# Mutating a minibinder against a Clostridium DUF1858 protein

The binder covered a mostly helical surface of a DUF1858 domain-containing protein from Clostridium, where a patch of nonpolar side chains is bordered by lysines. The starting design was a helical minibinder of 85 residues.

Target sequence: MSYDIKELDINEGTLIGDIAKKYPSIREFLIELSPKFEKLKNPILFKAMSSKATIALVSEKSGFEVEDLINMIKKHIEDKNI

Starting binder sequence: SLAEVLIRILERRFARVFDALSARNRRRAERALRRVARRVVREGEEDGEVAELGEEEGMERLLRRIRSAFLDELIDIIFEEDENQ

Co-folded model of the target and the binder:
Amino acid sequence: MSYDIKELDINEGTLIGDIAKKYPSIREFLIELSPKFEKLKNPILFKAMSSKATIALVSEKSGFEVEDLINMIKKHIEDKNI
Amino acid sequence: SLAEVLIRILERRFARVFDALSARNRRRAERALRRVARRVVREGEEDGEVAELGEEEGMERLLRRIRSAFLDELIDIIFEEDENQ
């Protein structure tokens, strides 16, 4: 059931840390998204970055467009709730 | 110097982060912190903003600015390919 996905206002300026507060699995999603995010396997590095990194930055580093990235994140969150 | 004092403070606050980096990326992050701190302090002195604040308030404003700019540099370092192969 995607009860929280409709109320999650994710846009290009959304901080990764704010998503992680509700959906800690976002770290695993990012690690799998691109080799550039492999270092986020270390939770210390993830925590330091998540306070400043936005969806726009993830888009830039991964090469995915912002809209596509948002949809992938929403699907990831929805799949975990099943 | 003021920059050196602020660098030492932030090195302590980020000690666990520095320890989590490869040896090469630790050196890159340390250089970035020093570069950012010197730039921010120089800019603060040129604007006169630090001189008009109380010592504690001015220090905290500079620390906040250095931390923000340093995190930008740290993010670039973390997302680049690791060369400790």

Binder helix 4 supplied most of the interface. Its I75 rested against target M49, K52, A53 and L57, and its F79 against target F37, L40, M49, L57 and K61. Around them, binder D72, D76 and D82 formed salt bridges with target K52, K61 and K39, respectively. Binder helix 1 and the following loop covered target I44 and L45.

All structures and binding outcomes here were estimated by computation, and none was measured. Each round mutated the binder and compared the result with the current lead, initially the starting design.

## Round 1: R16G + A51L

R16G + A51L left predicted binding about the same, and the starting design remained the current lead. Binder R16, in helix 1, had leaned on target I44, which glycine only grazed. Binder position 51, in helix 3, had no lasting target contact in either form. The arginine's packing appeared dispensable.

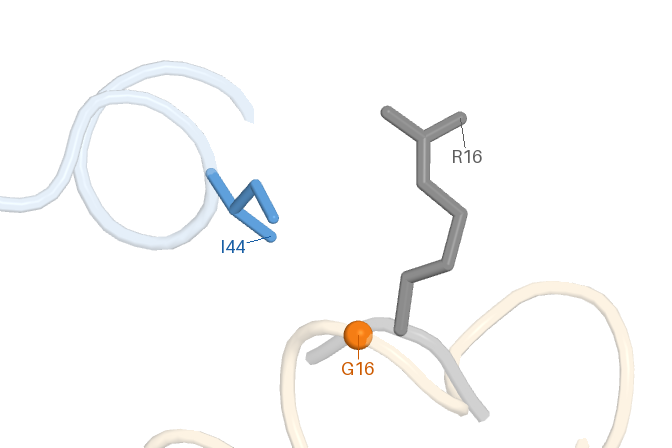
Binder R16G beside target I44, with the old side chain in gray, the new residue in orange and the target in blue. Only one of the repeated predictions is pictured each time, with dashes for its possible hydrogen bonds; the text follows the consensus of the predictions, so the two can differ.

## Round 2: D72H + F79E

D72H + F79E was predicted to impair binding severely and was dropped. The variant could not be placed reliably on the target. Histidine removed the negative charge that had paired with target K52, while glutamate put a charge where binder F79 had met target F37, L40 and M49. Either change could have been costly.

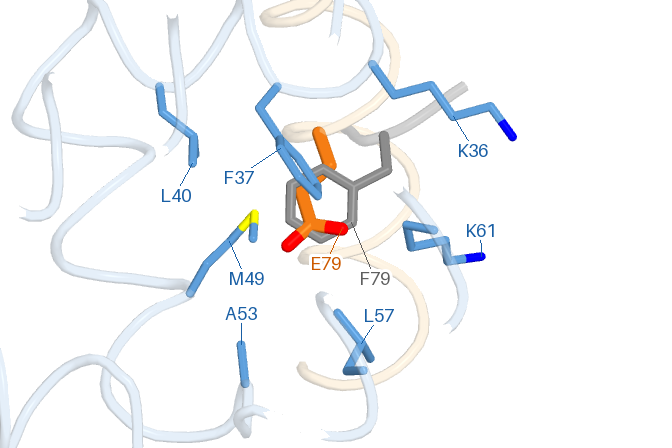
Binder F79E laid onto the earlier design's pose, among target residues including F37, L40, M49 and L57.

## Round 3: S68E + D72N

The calculation disfavored S68E + D72N, so the current lead stood. Binder S68 had hydrogen-bonded to target K52, and E68 formed a salt bridge with it instead. Neutral N72 hardly reached that lysine, and the bridge from binder D76 to target K61 also disappeared. Moving the acid one helical turn apparently did not replace the original arrangement.

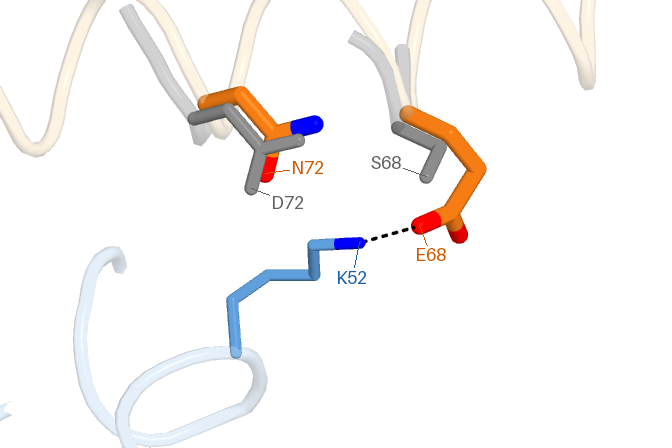
Binder S68E + D72N beside target K52.

## Round 4: A37V + V40Y

A37V + V40Y was computed to be roughly neutral and was not kept. Both positions lay in binder helix 2, and neither engaged the target consistently before or after mutation. The larger side chains thus added no evident binding surface.

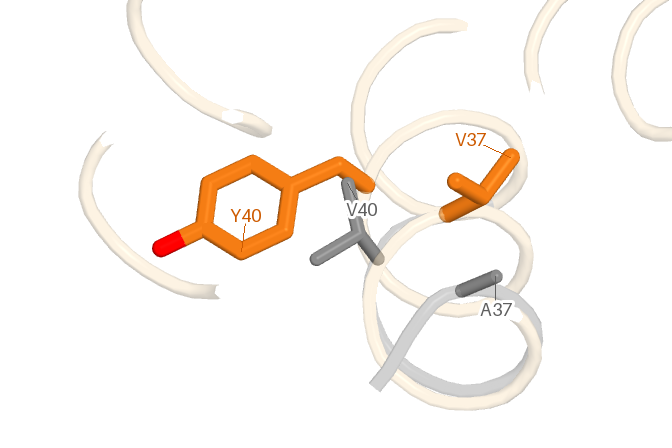
Binder A37V + V40Y, with no target residue close enough to be drawn.

## Round 5: I78E + F79E

I78E + F79E was predicted to destabilize the complex greatly and was set aside. No dependable binding mode emerged. In the current lead, binder I78 lay against target L45, and F79 occupied the neighboring nonpolar patch. Burying carboxylates there would mean stripping away their water, a cost the nearby lysines probably could not repay.

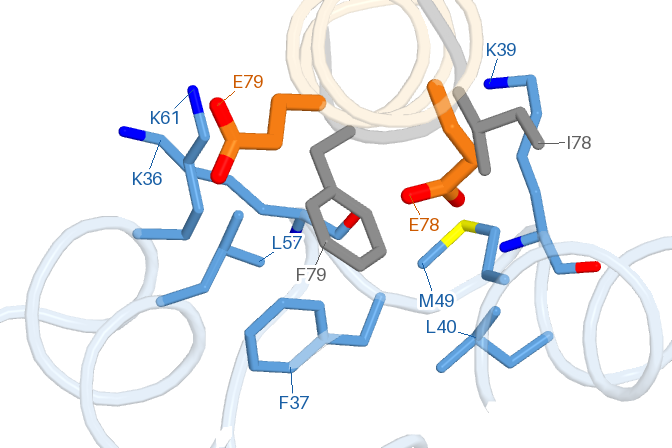
Binder I78E + F79E laid onto the earlier design's pose, near target residues including F37, K39, L40 and M49.

## Round 6: A20G + I75F

A20G + I75F gave a far poorer predicted binder and was discarded. Its position on the target was uncertain. Glycine removed the methyl group with which binder A20 had met target I44 and L45, and may have loosened helix 1. Phenylalanine kept position 75 nonpolar but may have been too bulky beside target M49 and A53.

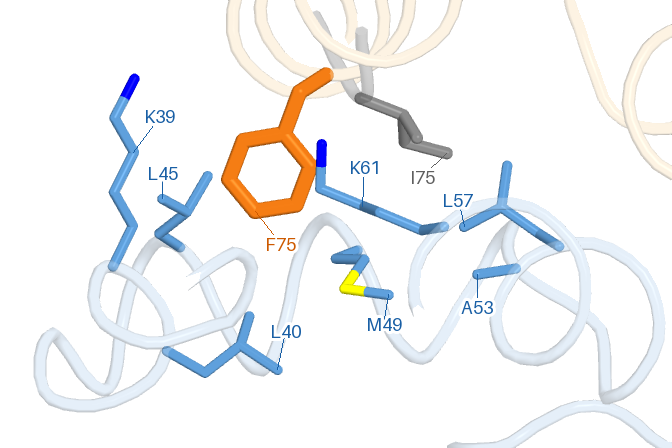
Binder I75F among target residues including L45, M49, A53 and L57.

## Round 7: R16G + E81I

R16G + E81I was predicted to improve binding greatly, and both mutations entered the current lead. Binder E81, in the loop after helix 4, had only brushed target K39, whereas isoleucine settled against target P35 and K36. A proline ring and a lysine's hydrocarbon stem both suit a nonpolar partner.

Binder G16 again gave up most of the contact with target I44. Since R16G had been part of a neutral pair in round 1, E81I was the likelier source of the gain, although it was never tested alone.

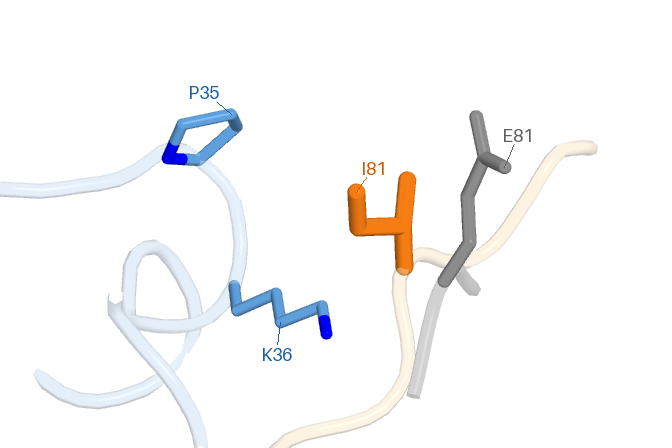
Binder E81I beside target P35 and K36.

## Round 8: D72P + I75R

D72P + I75R was computed to be highly unfavorable and went no further. The model found no convincing placement. Proline removed the acid facing target K52 and probably disrupted binder helix 4, because it lacks a backbone amide hydrogen. Arginine brought a long, charged chain to the spot where isoleucine had fitted against target M49 and A53.

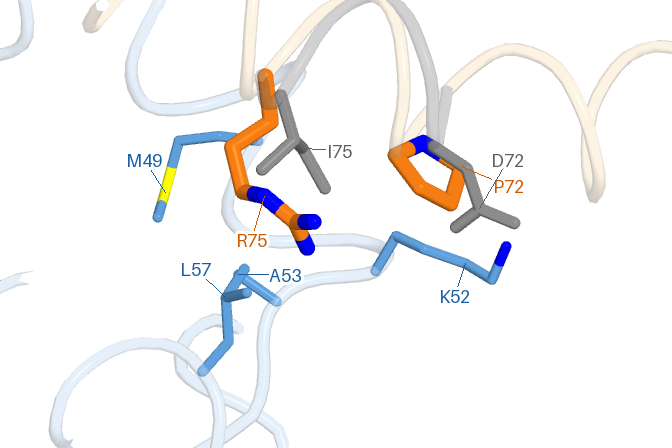
Binder D72P + I75R laid onto the earlier design's pose, with target M49, K52, A53 and L57.

## Round 9: R13E + E83P

With R13E + E83P, predicted binding hardly changed, and the current lead was retained. Neither binder position 13 in helix 1 nor position 83 in the terminal loop held a persistent target contact, before or after. That may explain why a charge reversal and a proline were tolerated.

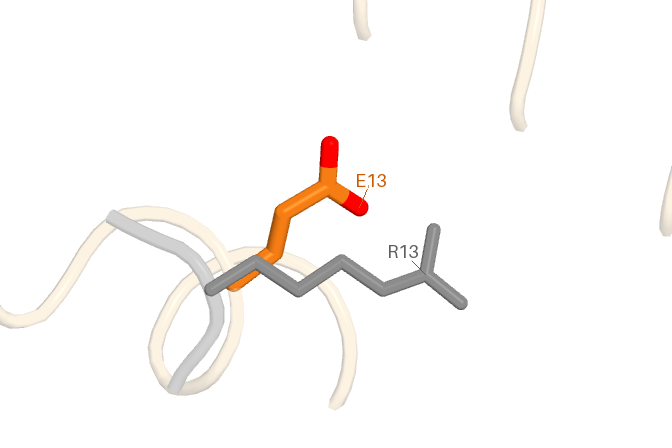
Binder R13E, with no target residue near enough to show.

## Round 10: D72S + I81Y

The calculation strongly disfavored D72S + I81Y, and neither was kept. Serine scarcely reached target K52, ending the salt bridge, while tyrosine lost the hold that isoleucine had on target P35 and K36.

Elsewhere, binder S68 and E80 lost backbone hydrogen bonds to target K52 and K39, respectively, and binder F79 left target L57. Binder I78 gained packing against target K39, and binder E83 a salt bridge with target K36, but this rearrangement evidently did not compensate.

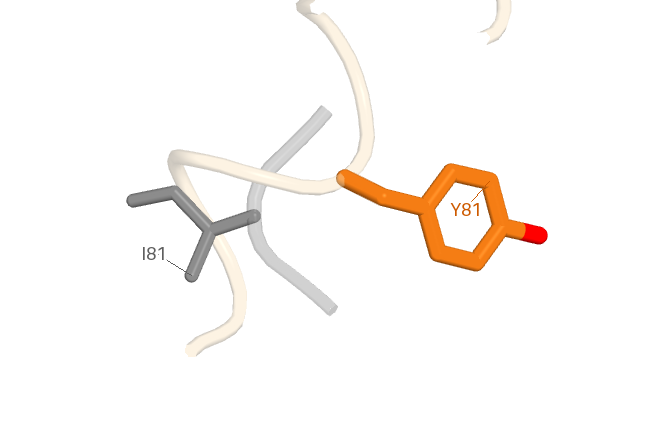
Binder I81Y, with the old binder laid onto the new pose and no target residue close enough to be drawn.

## Round 11: V17A + R61A

V17A + R61A produced a better predicted binder, which became the current lead. By this stage binder V17, in helix 1, only skimmed target I44, L45 and A48, and alanine did the same. Binder position 61, in helix 4, had no regular target partner in either form. The contacts did not explain the gain.

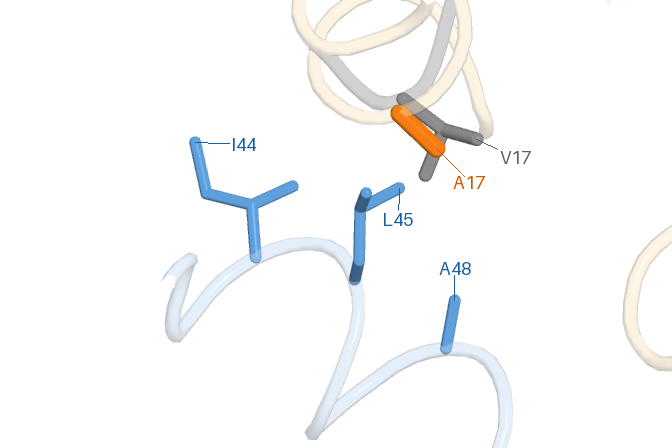
Binder V17A near target I44, L45 and A48.

## Round 12: D72H + E80Y

D72H + E80Y was predicted to destabilize the complex severely and was rejected. The binding geometry could not be settled. Histidine again removed the charge partner of target K52. Binder E80, in the terminal loop, had made a backbone hydrogen bond to target K39, which need not depend on its side chain, though tyrosine might have shifted the loop.

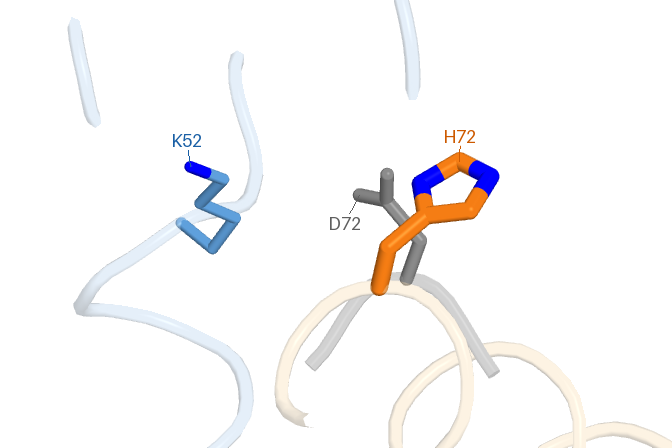
Binder D72H beside target K52.

## Round 13: L21A + D82E

L21A + D82E was computed to be very unfavorable, leaving the current lead in place. No trustworthy complex was obtained. Alanine shortened the binder loop residue that had covered target L45. Glutamate preserved the charge at position 82, but its extra length may have suited the bridge to target K39 poorly. The two effects could not be separated.

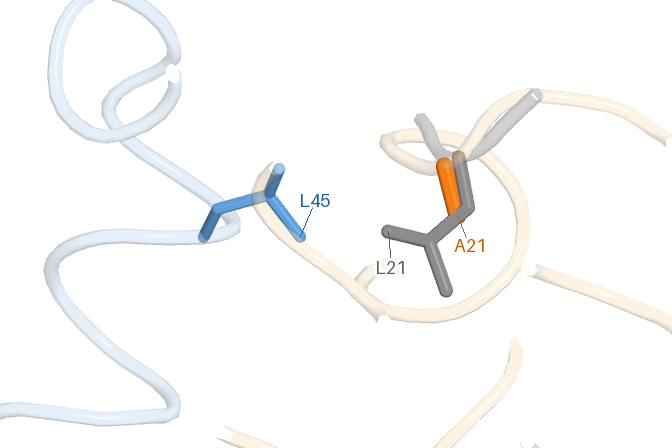
Binder L21A laid onto the earlier design's pose, beside target L45.

## Round 14: G16L + F79D

G16L + F79D yielded a much poorer predicted binder and was not adopted. Its docking was unresolved. Leucine added bulk where binder G16 had lightly touched target I44. Aspartate replaced the ring lying against target F37, L40 and M49, and, like glutamate earlier, was probably ill suited to those nonpolar surroundings.

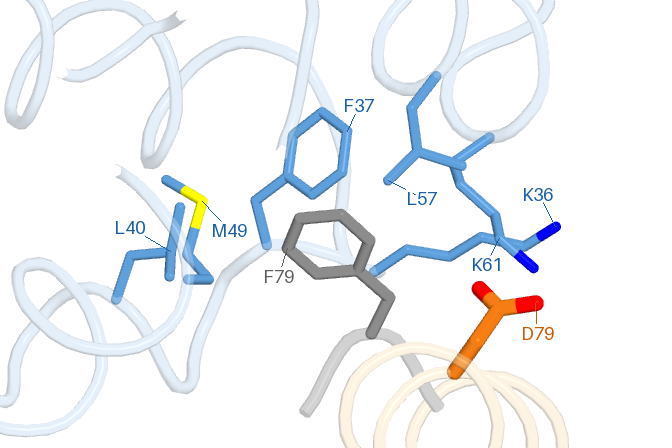
Binder F79D laid onto the earlier design's pose, among target residues including F37, L40, M49 and L57.

## Round 15: F14N + D82N

F14N + D82N was predicted to impair binding sharply and was dropped. The variant had no reliable orientation on the target. Asparagine at binder position 82 removed the charge that had paired with target K39. Binder F14, in helix 1, had made only glancing contact with target A48, but might have supported the binder's own fold.

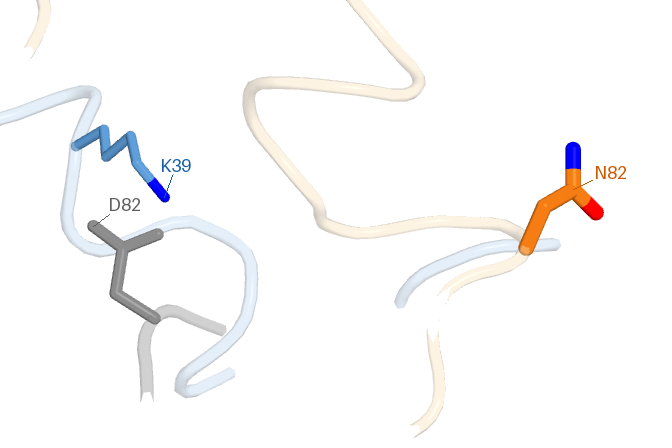
Binder D82N laid onto the earlier design's pose, beside target K39.

## Round 16: S22N + G48E

The calculation favored S22N + G48E, and both were carried into the current lead. Neither binder position 22, in a loop, nor position 48, in helix 3, made sustained target contact before or after, so the interface offered no explanation. Replacing a helical glycine may have steadied the binder, but that remained conjecture.

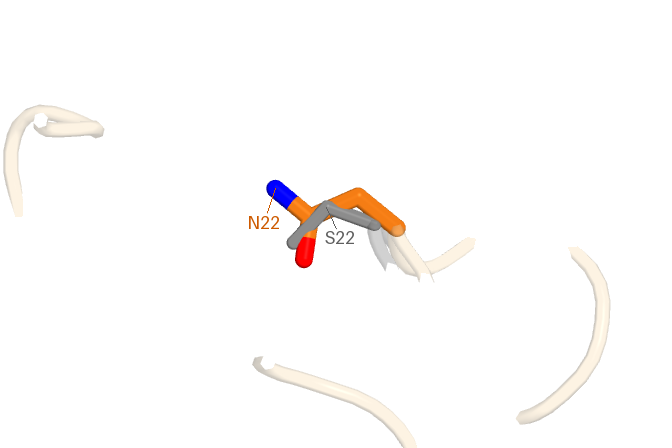
Binder S22N, with no target residue close enough to appear.

## Round 17: G16F + D72Q

G16F + D72Q was computed to be strongly unfavorable and was set aside. The model could not position this variant with confidence. Glutamine can form hydrogen bonds but lacks the charge that binder D72 had offered target K52. Phenylalanine in place of binder G16 may also have crowded target I44.

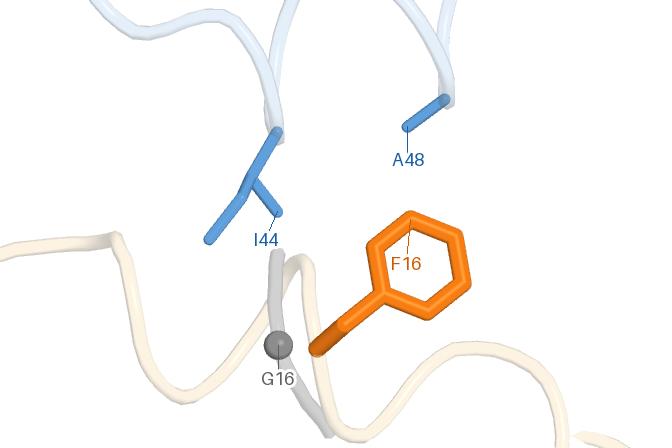
Binder G16F near target I44 and A48.

## Round 18: F79V + E80M

F79V + E80M made little difference to predicted binding, and the current lead stayed. Valine still reached target F37, M49 and K61, though no longer L40 or L57, and methionine preserved the backbone hydrogen bond to target K39. Binder I75 gained packing against target L57, as did binder D72 against target K52. These adjustments may have offset the smaller side chain at position 79.

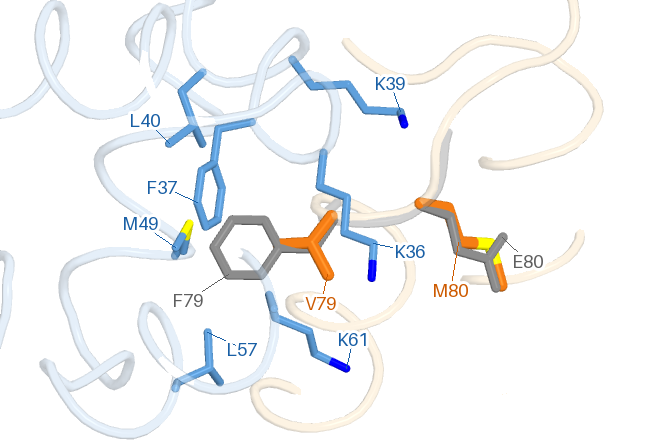
Binder F79V + E80M among target residues including F37, K39, M49 and K61.

## The final design

The best design overall came from round 16 and carried R16G + V17A + S22N + G48E + R61A + E81I. It was a far better predicted binder than the starting design, and its interface was modelled with confidence.

Final binder sequence: SLAEVLIRILERRFAGAFDALNARNRRRAERALRRVARRVVREGEEDEEVAELGEEEGMEALLRRIRSAFLDELIDIIFEIDENQ

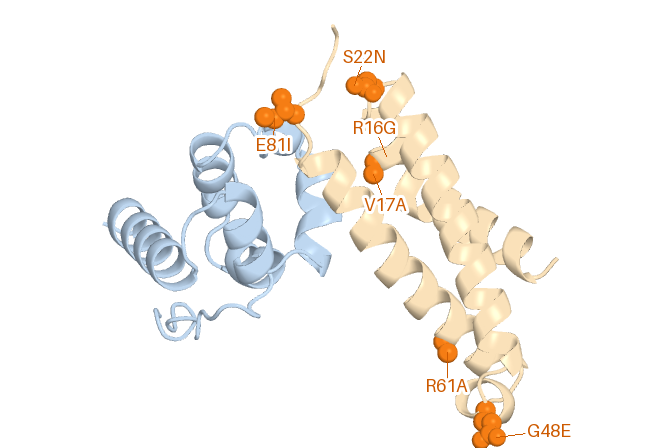
The whole final complex, with the target in pale blue, the binder in pale orange and the side chains that differ from the start as orange spheres.

## What the predictions favored

The predictions favored a nonpolar center, with binder I75 and F79 covering the patch around target M49, and binder A20, L21 and I78 covering target L45. Position 79 appeared to need hydrophobicity more than an aromatic ring, since the valine variant was tolerated. At the edge, isoleucine at binder position 81 extended the packing to target P35 and K36.

Around this center, the favored designs matched target lysines with aspartates: binder D72 with K52, D76 with K61 and D82 with K39. Every variant that replaced D72 was disfavored. Binder S68 and L71 also held target K52, and binder R67 hydrogen-bonded to target S51. Binder position 80 kept its backbone hydrogen bond as either glutamate or methionine.

Because mutations came in pairs, individual blame remained an inference. The predictions argued most consistently against removing the acid at binder position 72 or introducing one at 79. With less evidence, they also argued against large hydrophobic residues at 16, trimming 20 or 21, phenylalanine or arginine at 75, an acid at 78, tyrosine at 81, and replacing the aspartate at 82.